The binder covers a helical surface of the bacterial large ribosomal subunit protein uL29, where exposed aromatic rings lie among positively charged side chains. It is an 84-residue minibinder that meets this surface with helix 3, helix 4 and the loop between them.

Target sequence: MAKKAQDYRQLDDARLDHEINEAYRALFTLRFQHASRQLENYRALREARRTIARLRTIKRERQLAALAEQEKAHG

Starting binder: SEEEEDEKLKKKLEDPEKFKKFGKKLIKEVEKYGEERGNKDHADKIKENIEELLEELEEGQVPISGSASLLVMFAKQLKEAINQ

Predicted structure:
Amino acid sequence: MAKKAQDYRQLDDARLDHEINEAYRALFTLRFQHASRQLENYRALREARRTIARLRTIKRERQLAALAEQEKAHG
Amino acid sequence: SEEEEDEKLKKKLEDPEKFKKFGKKLIKEVEKYGEERGNKDHADKIKENIEELLEELEEGQVPISGSASLLVMFAKQLKEAINQ
Repeated sequence: MAKKAQDYRQLDDARLDHEINEAYRALFTLRFQHASRQLENYRALREARRTIARLRTIKRERQLAALAEQEKAHG
Repeated sequence: SEEEEDEKLKKKLEDPEKFKKFGKKLIKEVEKYGEERGNKDHADKIKENIEELLEELEEGQVPISGSASLLVMFAKQLKEAINQ
């Protein structure tokens, strides 16, 4: 099966943070290589940004769910 | 040694205040590099990386420990660019 956002949703918080860090590392490395070596692999840049967007969405959903739980505890 | 200094820097940068100070200092060094070498486009791209990392850390999108490693990477990348 192809890797999807569902696969990232199976990660615990620590592994999600690790994947976020690795996705930013890939993006920043590609951007730096692009600028200094005139690398023109725009597909790789686009895929790195797409991966970051998926991971950030999952993290934001977890942050919102955690906030909602705190509000229930007050009620 | 260089490895020992990298580890000391990483530990130092796990403090958000020190991380921010180092990031801002590195941005100034990147700007100086761009001005001195006439490499403004290249300098702007390195600067974008640092600025994005600082923003993402402030927004809670990246963990501080991984961010410290990335910031050390940017410092090494700048050092490499200056030596070319």

Every structure and binding effect here comes from computer prediction, with nothing measured in the laboratory. Each variant makes one or more swaps in the current lead, the best binder so far, which is initially the starting design.

What happens when H42R and E52R put two arginines on helix 3?

Prediction: The variant ranks worse. In the current lead, H42 rests against target A35 and S36, while E52 lies on target F28 and forms a salt bridge with target R31. The variant has no reliably placed interface. Arginine at 52 probably turns attraction to R31 into repulsion, though the two swaps cannot be separated.

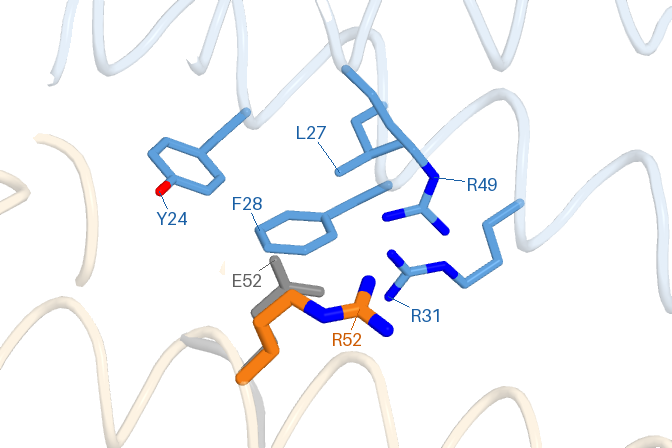
E52R is overlaid on the earlier design's pose near target F28 and R31, with the old side chain gray, the new one orange and target residues blue. Here and below, any dashes link polar atoms that lie close in one sampled model; some don't hold up in repeat predictions, and the text doesn't count them.

How does M73V, on helix 4, fare?

Prediction: Its effect is negative. M73 only grazes target R25, F28 and T29, yet with valine the binder's placement becomes uncertain. A short, beta-branched side chain may lose reach or suit the helix less well.

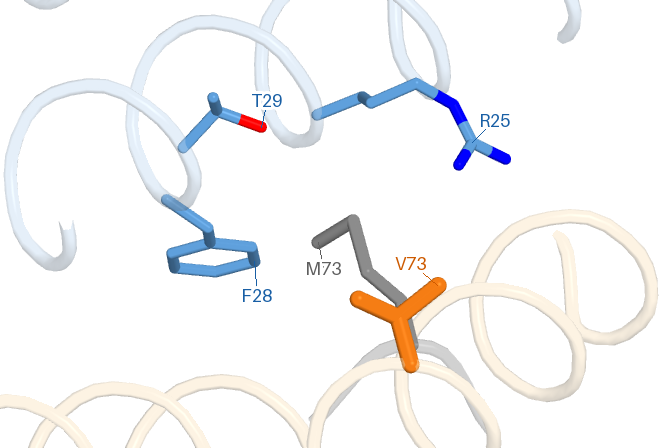
M73V is overlaid on the earlier design's pose beside target R25, F28 and T29.

What about trimming two side chains, with L53A on helix 3 and Q61G in the loop?

Prediction: This pair ranks worse. L53 sits against target F28, whereas Q61 merely brushes target I20, R56, K59 and Q63. No dependable arrangement emerges for the variant. Less cover for the aromatic ring and a floppier loop are both plausible causes.

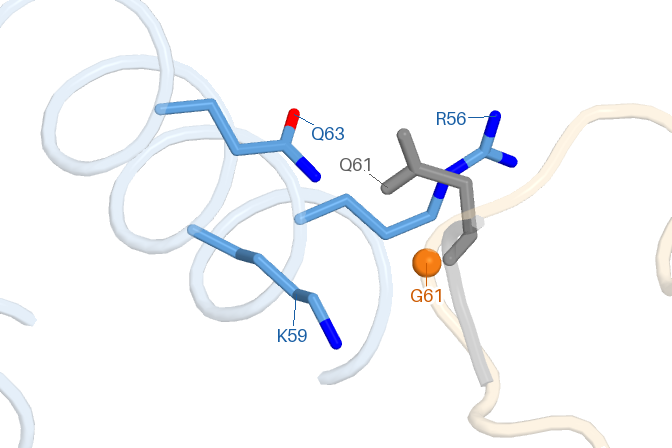
Q61G is shown with target R56, K59 and Q63.

What does the charge reversal E48K do on helix 3?

Prediction: It ranks worse. E48 makes only glancing contact with target R31, and the lysine variant cannot be positioned with confidence. Since charges act at a distance, repulsion from that arginine is a reasonable inference.

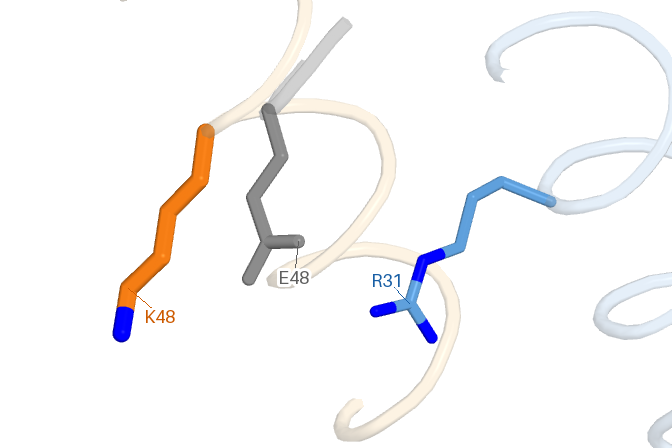
E48K appears beside target R31.

How do G66S, S67L and Q77L behave together on helix 4?

Prediction: Their combined effect is negative. The backbone of G66 hydrogen-bonds to target N21, which S67 skims, and Q77 leans on target F32. The new contacts are uncertain. Added bulk might crowd the approach to N21, but no single swap can be blamed.

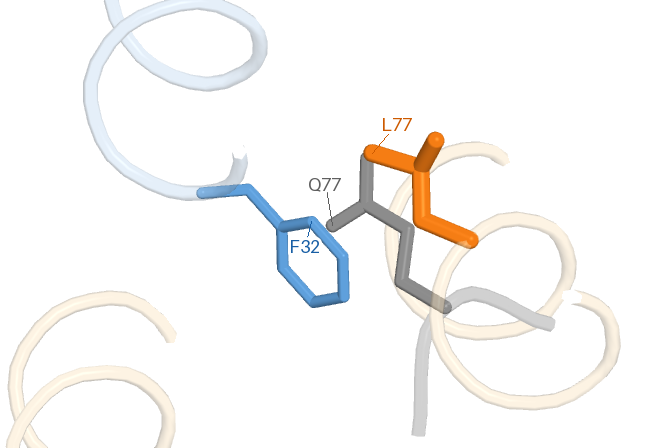
Q77L is drawn with target F32.

And Q77D alone?

Prediction: This also ranks worse, so the starting design remains the current lead. Glutamine reaches target F32, while the aspartate variant yields no trustworthy complex. A shorter, negatively charged side chain is probably a poor partner for that nonpolar ring.

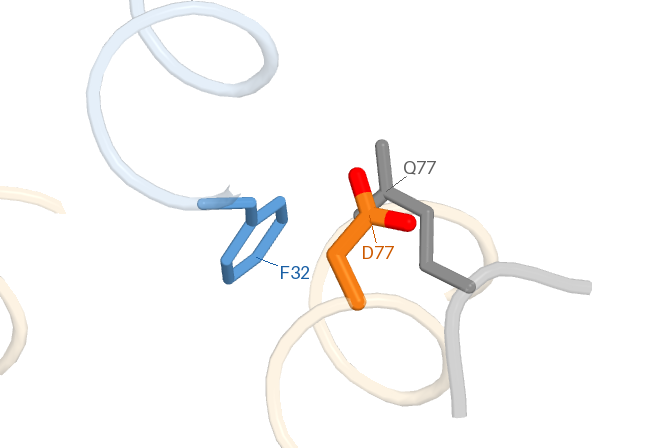
Q77D is shown next to target F32.

What follows from K45A on helix 3 with Q61N in the loop?

Prediction: The variant ranks far better and becomes the current lead. K45 rests on target A35, whereas alanine just grazes target R31 and A35. N61 settles against target R56, which glutamine only brushes. Elsewhere, binder E48 gains a salt bridge to target R31, and binder H42 shifts from target A35 to F32. Removing a long, positive side chain near R31 may let helix 3 sit more comfortably, although either swap could drive the gain.

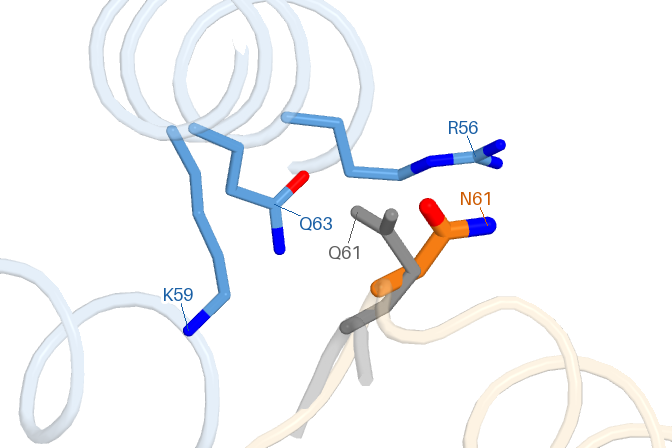
Q61N appears with target R56, K59 and Q63.

How does the binder respond to I46L on helix 3, N61Y in the loop and S67F on helix 4?

Prediction: It ranks worse. L46 keeps isoleucine's contact with target F32. Y61 leaves target R56 for R60 and Q63, and F67 reaches target Y24, where serine only skims target N21. Other contacts form too, but binder N49 loses its hydrogen bond to the backbone of target F28. That loss may outweigh the additions.

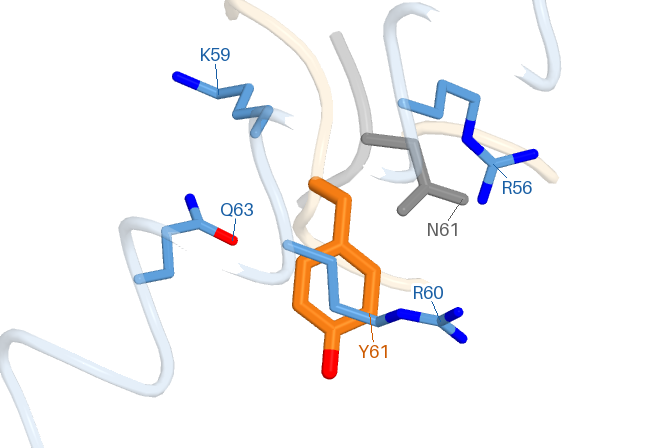
N61Y is shown among target R56, K59, R60 and Q63.

What is the effect of H42I on helix 3?

Prediction: The effect is positive, and the swap is carried forward. Histidine touches target F32 and hydrogen-bonds to target S36; isoleucine instead nestles against target A35 and S36. On helix 4, S69 gains a hydrogen bond to target R25, and M73 comes to rest against the same arginine. A branched, nonpolar side chain seems to suit this end of the site, perhaps helping to seat both helices.

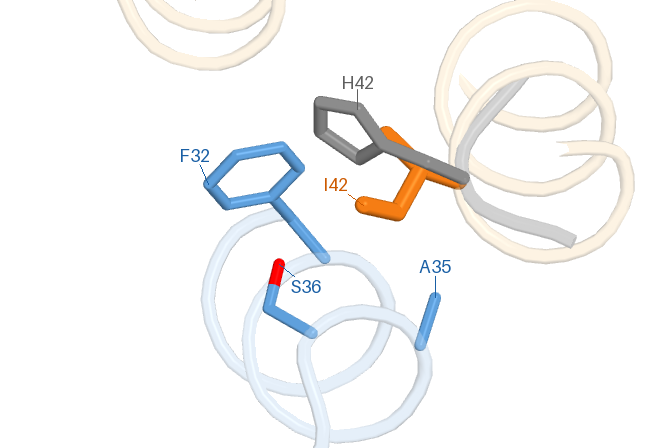
H42I is drawn with target F32, A35 and S36.

How does S67L, on helix 4, do by itself?

Prediction: It ranks far worse. Serine lightly touches target N21, while leucine finds no lasting partner on the target. Binder M73 loses its contact with target R25, although binder E52 gains target Y24 and binder E59 pairs with target R56. These contacts do not readily explain so large a drop.

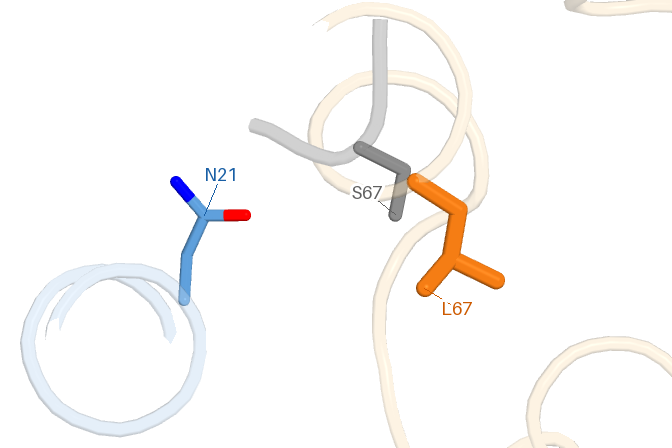
S67L appears near target N21.

What if A45L and E56Y on helix 3 accompany S69A on helix 4?

Prediction: The effect is strongly negative. In the current lead, A45 touches target R31, E56 hydrogen-bonds to target Y24 and forms a salt bridge with target R56, and S69 hydrogen-bonds to target R25. The variant's position is unresolved. Extra bulk at 45, the lost charge at 56 and the missing hydroxyl at 69 could each contribute.

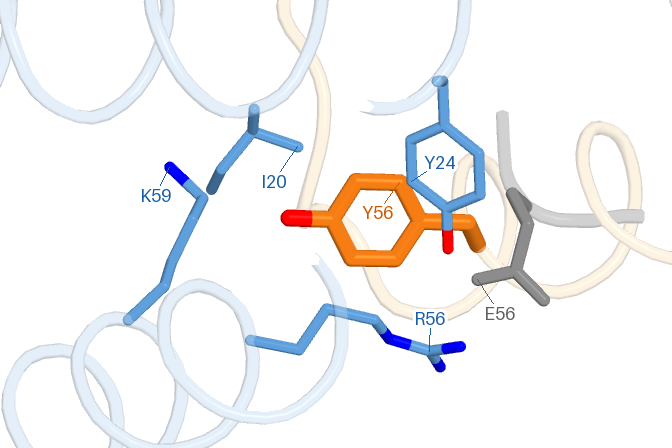
E56Y is shown with target I20, Y24, R56 and K59.

Where do E56L on helix 3, V62L in the loop and F74V on helix 4 leave the design?

Prediction: It ranks better, and all three swaps enter the current lead. L56 stays against target Y24 without glutamate's polar bonds, while binder E59 takes over the salt bridge to target R56. Position 62 moves from target Y24 to D17, I20 and K59, and binder N61 gains hydrogen bonds to target K59 and Q63. V74 retains little of phenylalanine's contact with target F28. A better-seated loop may compensate, but the credit belongs to the set.

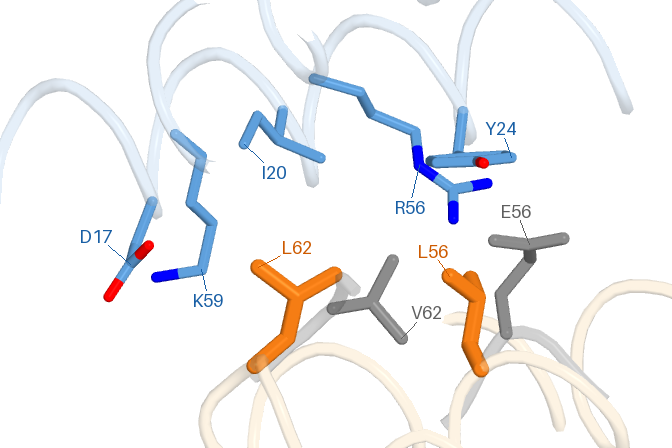
V62L and E56L appear with target D17, I20, Y24, R56 and K59.

What comes of shortening side chains with I42A and E52D on helix 3 and Q77N on helix 4?

Prediction: The variant ranks worse. I42 now covers target F32, A35 and S36, whereas alanine only skims the last two. D52 preserves glutamate's contacts with target F28 and R31. N77 still meets target F32 but lacks the hydrogen bond that Q77 makes to the target F28 backbone in the current lead. Binder E80 also loses F32. Reduced reach at 42 and 77 is a likely explanation, though neither is isolated.

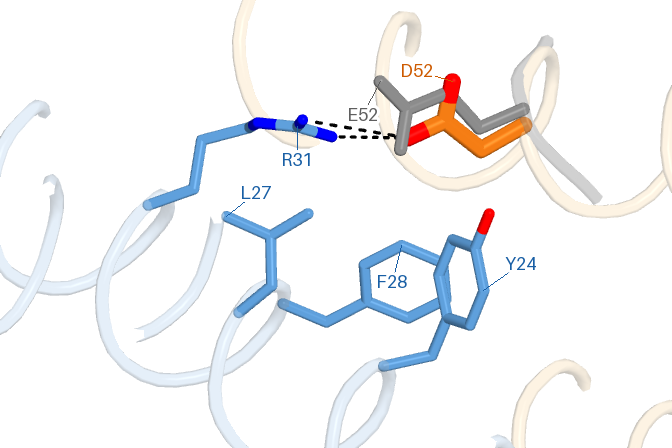
E52D is drawn with target Y24, L27, F28 and R31.

How do E48R and E52L on helix 3 combine with E80M on helix 4?

Prediction: The effect is roughly neutral, and the current lead stays. Both glutamates on helix 3 give up their salt bridges to target R31, and R48 puts a like charge beside it. L52 keeps target F28 and adds Y24, which binder L70 also reaches. M80 touches target F32, as glutamate does. Extra nonpolar contact may offset the less favorable charges.

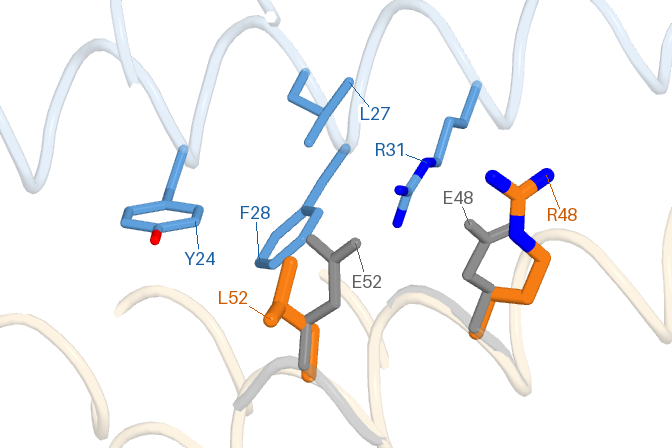
E52L and E48R are shown near target Y24, L27, F28 and R31.

What does A45I do on helix 3?

Prediction: It ranks worse. Isoleucine keeps alanine's contact with target R31 and adds target A35. Binder E52 and L70 gain target Y24, but binder I42 loses target F32 and binder L62 loses target K59. The larger side chain may tilt the binder, which would fit the poorer ranks of designs with lysine or leucine here.

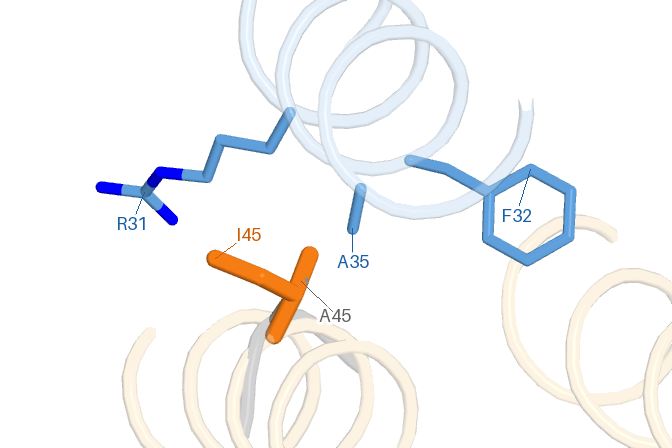
A45I appears beside target R31, F32 and A35.

What happens when N49I on helix 3 and Q77V on helix 4 replace two amides?

Prediction: The effect is strongly negative. N49 and Q77 both hydrogen-bond to the backbone of target F28, and N49 also bonds to target R31. I49 lies against target F28, R31 and F32, and V77 against F32, but neither side chain can form hydrogen bonds. Nonpolar contact apparently cannot replace those anchors, even with a new salt bridge from binder D41 to target R37.

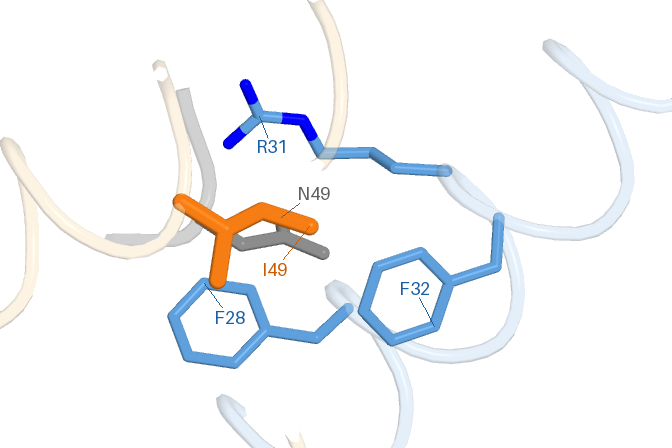
N49I is drawn with target F28, R31 and F32.

How does helix 3 respond to N49G with L53R?

Prediction: The variant ranks far worse. Glycine loses asparagine's hydrogen bonds and hardly reaches target F28 or R31. R53 abandons leucine's place on F28 to touch target Y24 and hydrogen-bond to target N21, while binder G66 and L70 lose their hold on N21. The pair probably disturbs the center of the interface, and glycine may also loosen the helix.

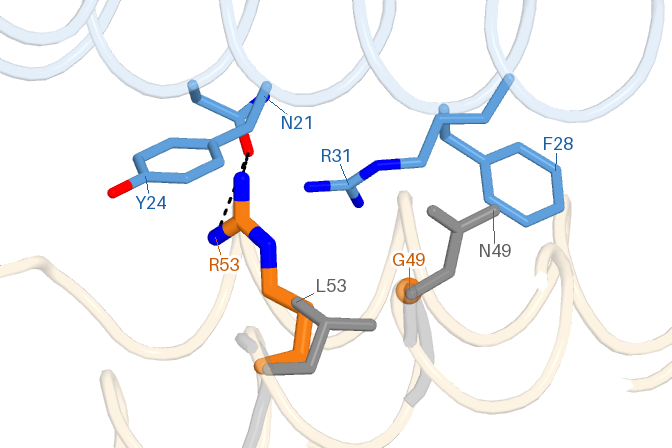
N49G and L53R are shown with target N21, Y24, F28 and R31.

The best design overall carries H42I, K45A, E56L, Q61N, V62L and F74V, and ranks far better than the start, with a confidently predicted interface.

Final binder: SEEEEDEKLKKKLEDPEKFKKFGKKLIKEVEKYGEERGNKDIADAIKENIEELLELLEEGNLPISGSASLLVMVAKQLKEAINQ

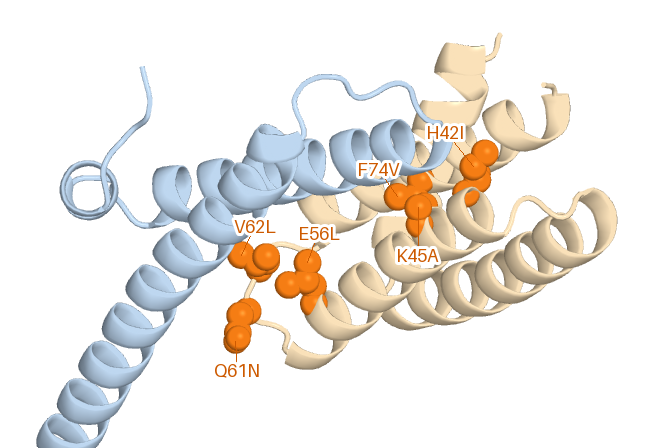
The whole final complex shows the target in pale blue and the binder in pale orange, with side chains that differ from the start as orange spheres.

For this target, the predictions favor nonpolar cover for the aromatic rings: binder I42 and I46 on target F32, binder L53, L70 and M73 on target F28, and binder L56 on target Y24. Within that cover they favor the amides N49 and Q77, which hydrogen-bond to the target F28 backbone.

Around this core, the preferred design pairs binder E48 and E52 with target R31, and binder E59 with target R56, though added nonpolar contact may substitute for some salt bridges. In the loop, polar N61 bonds to target K59 and Q63, while nonpolar L62 meets target D17 and I20. Small binder residues G66 and S69 bond to target N21 and R25, respectively.

The predictions argue against bulk at binder positions 45 and 67, shorter side chains at 73 and 77, and uncompensated positive charge near target R31. They also favor keeping N49, since both variants that replace it, each alongside another swap, rank far worse.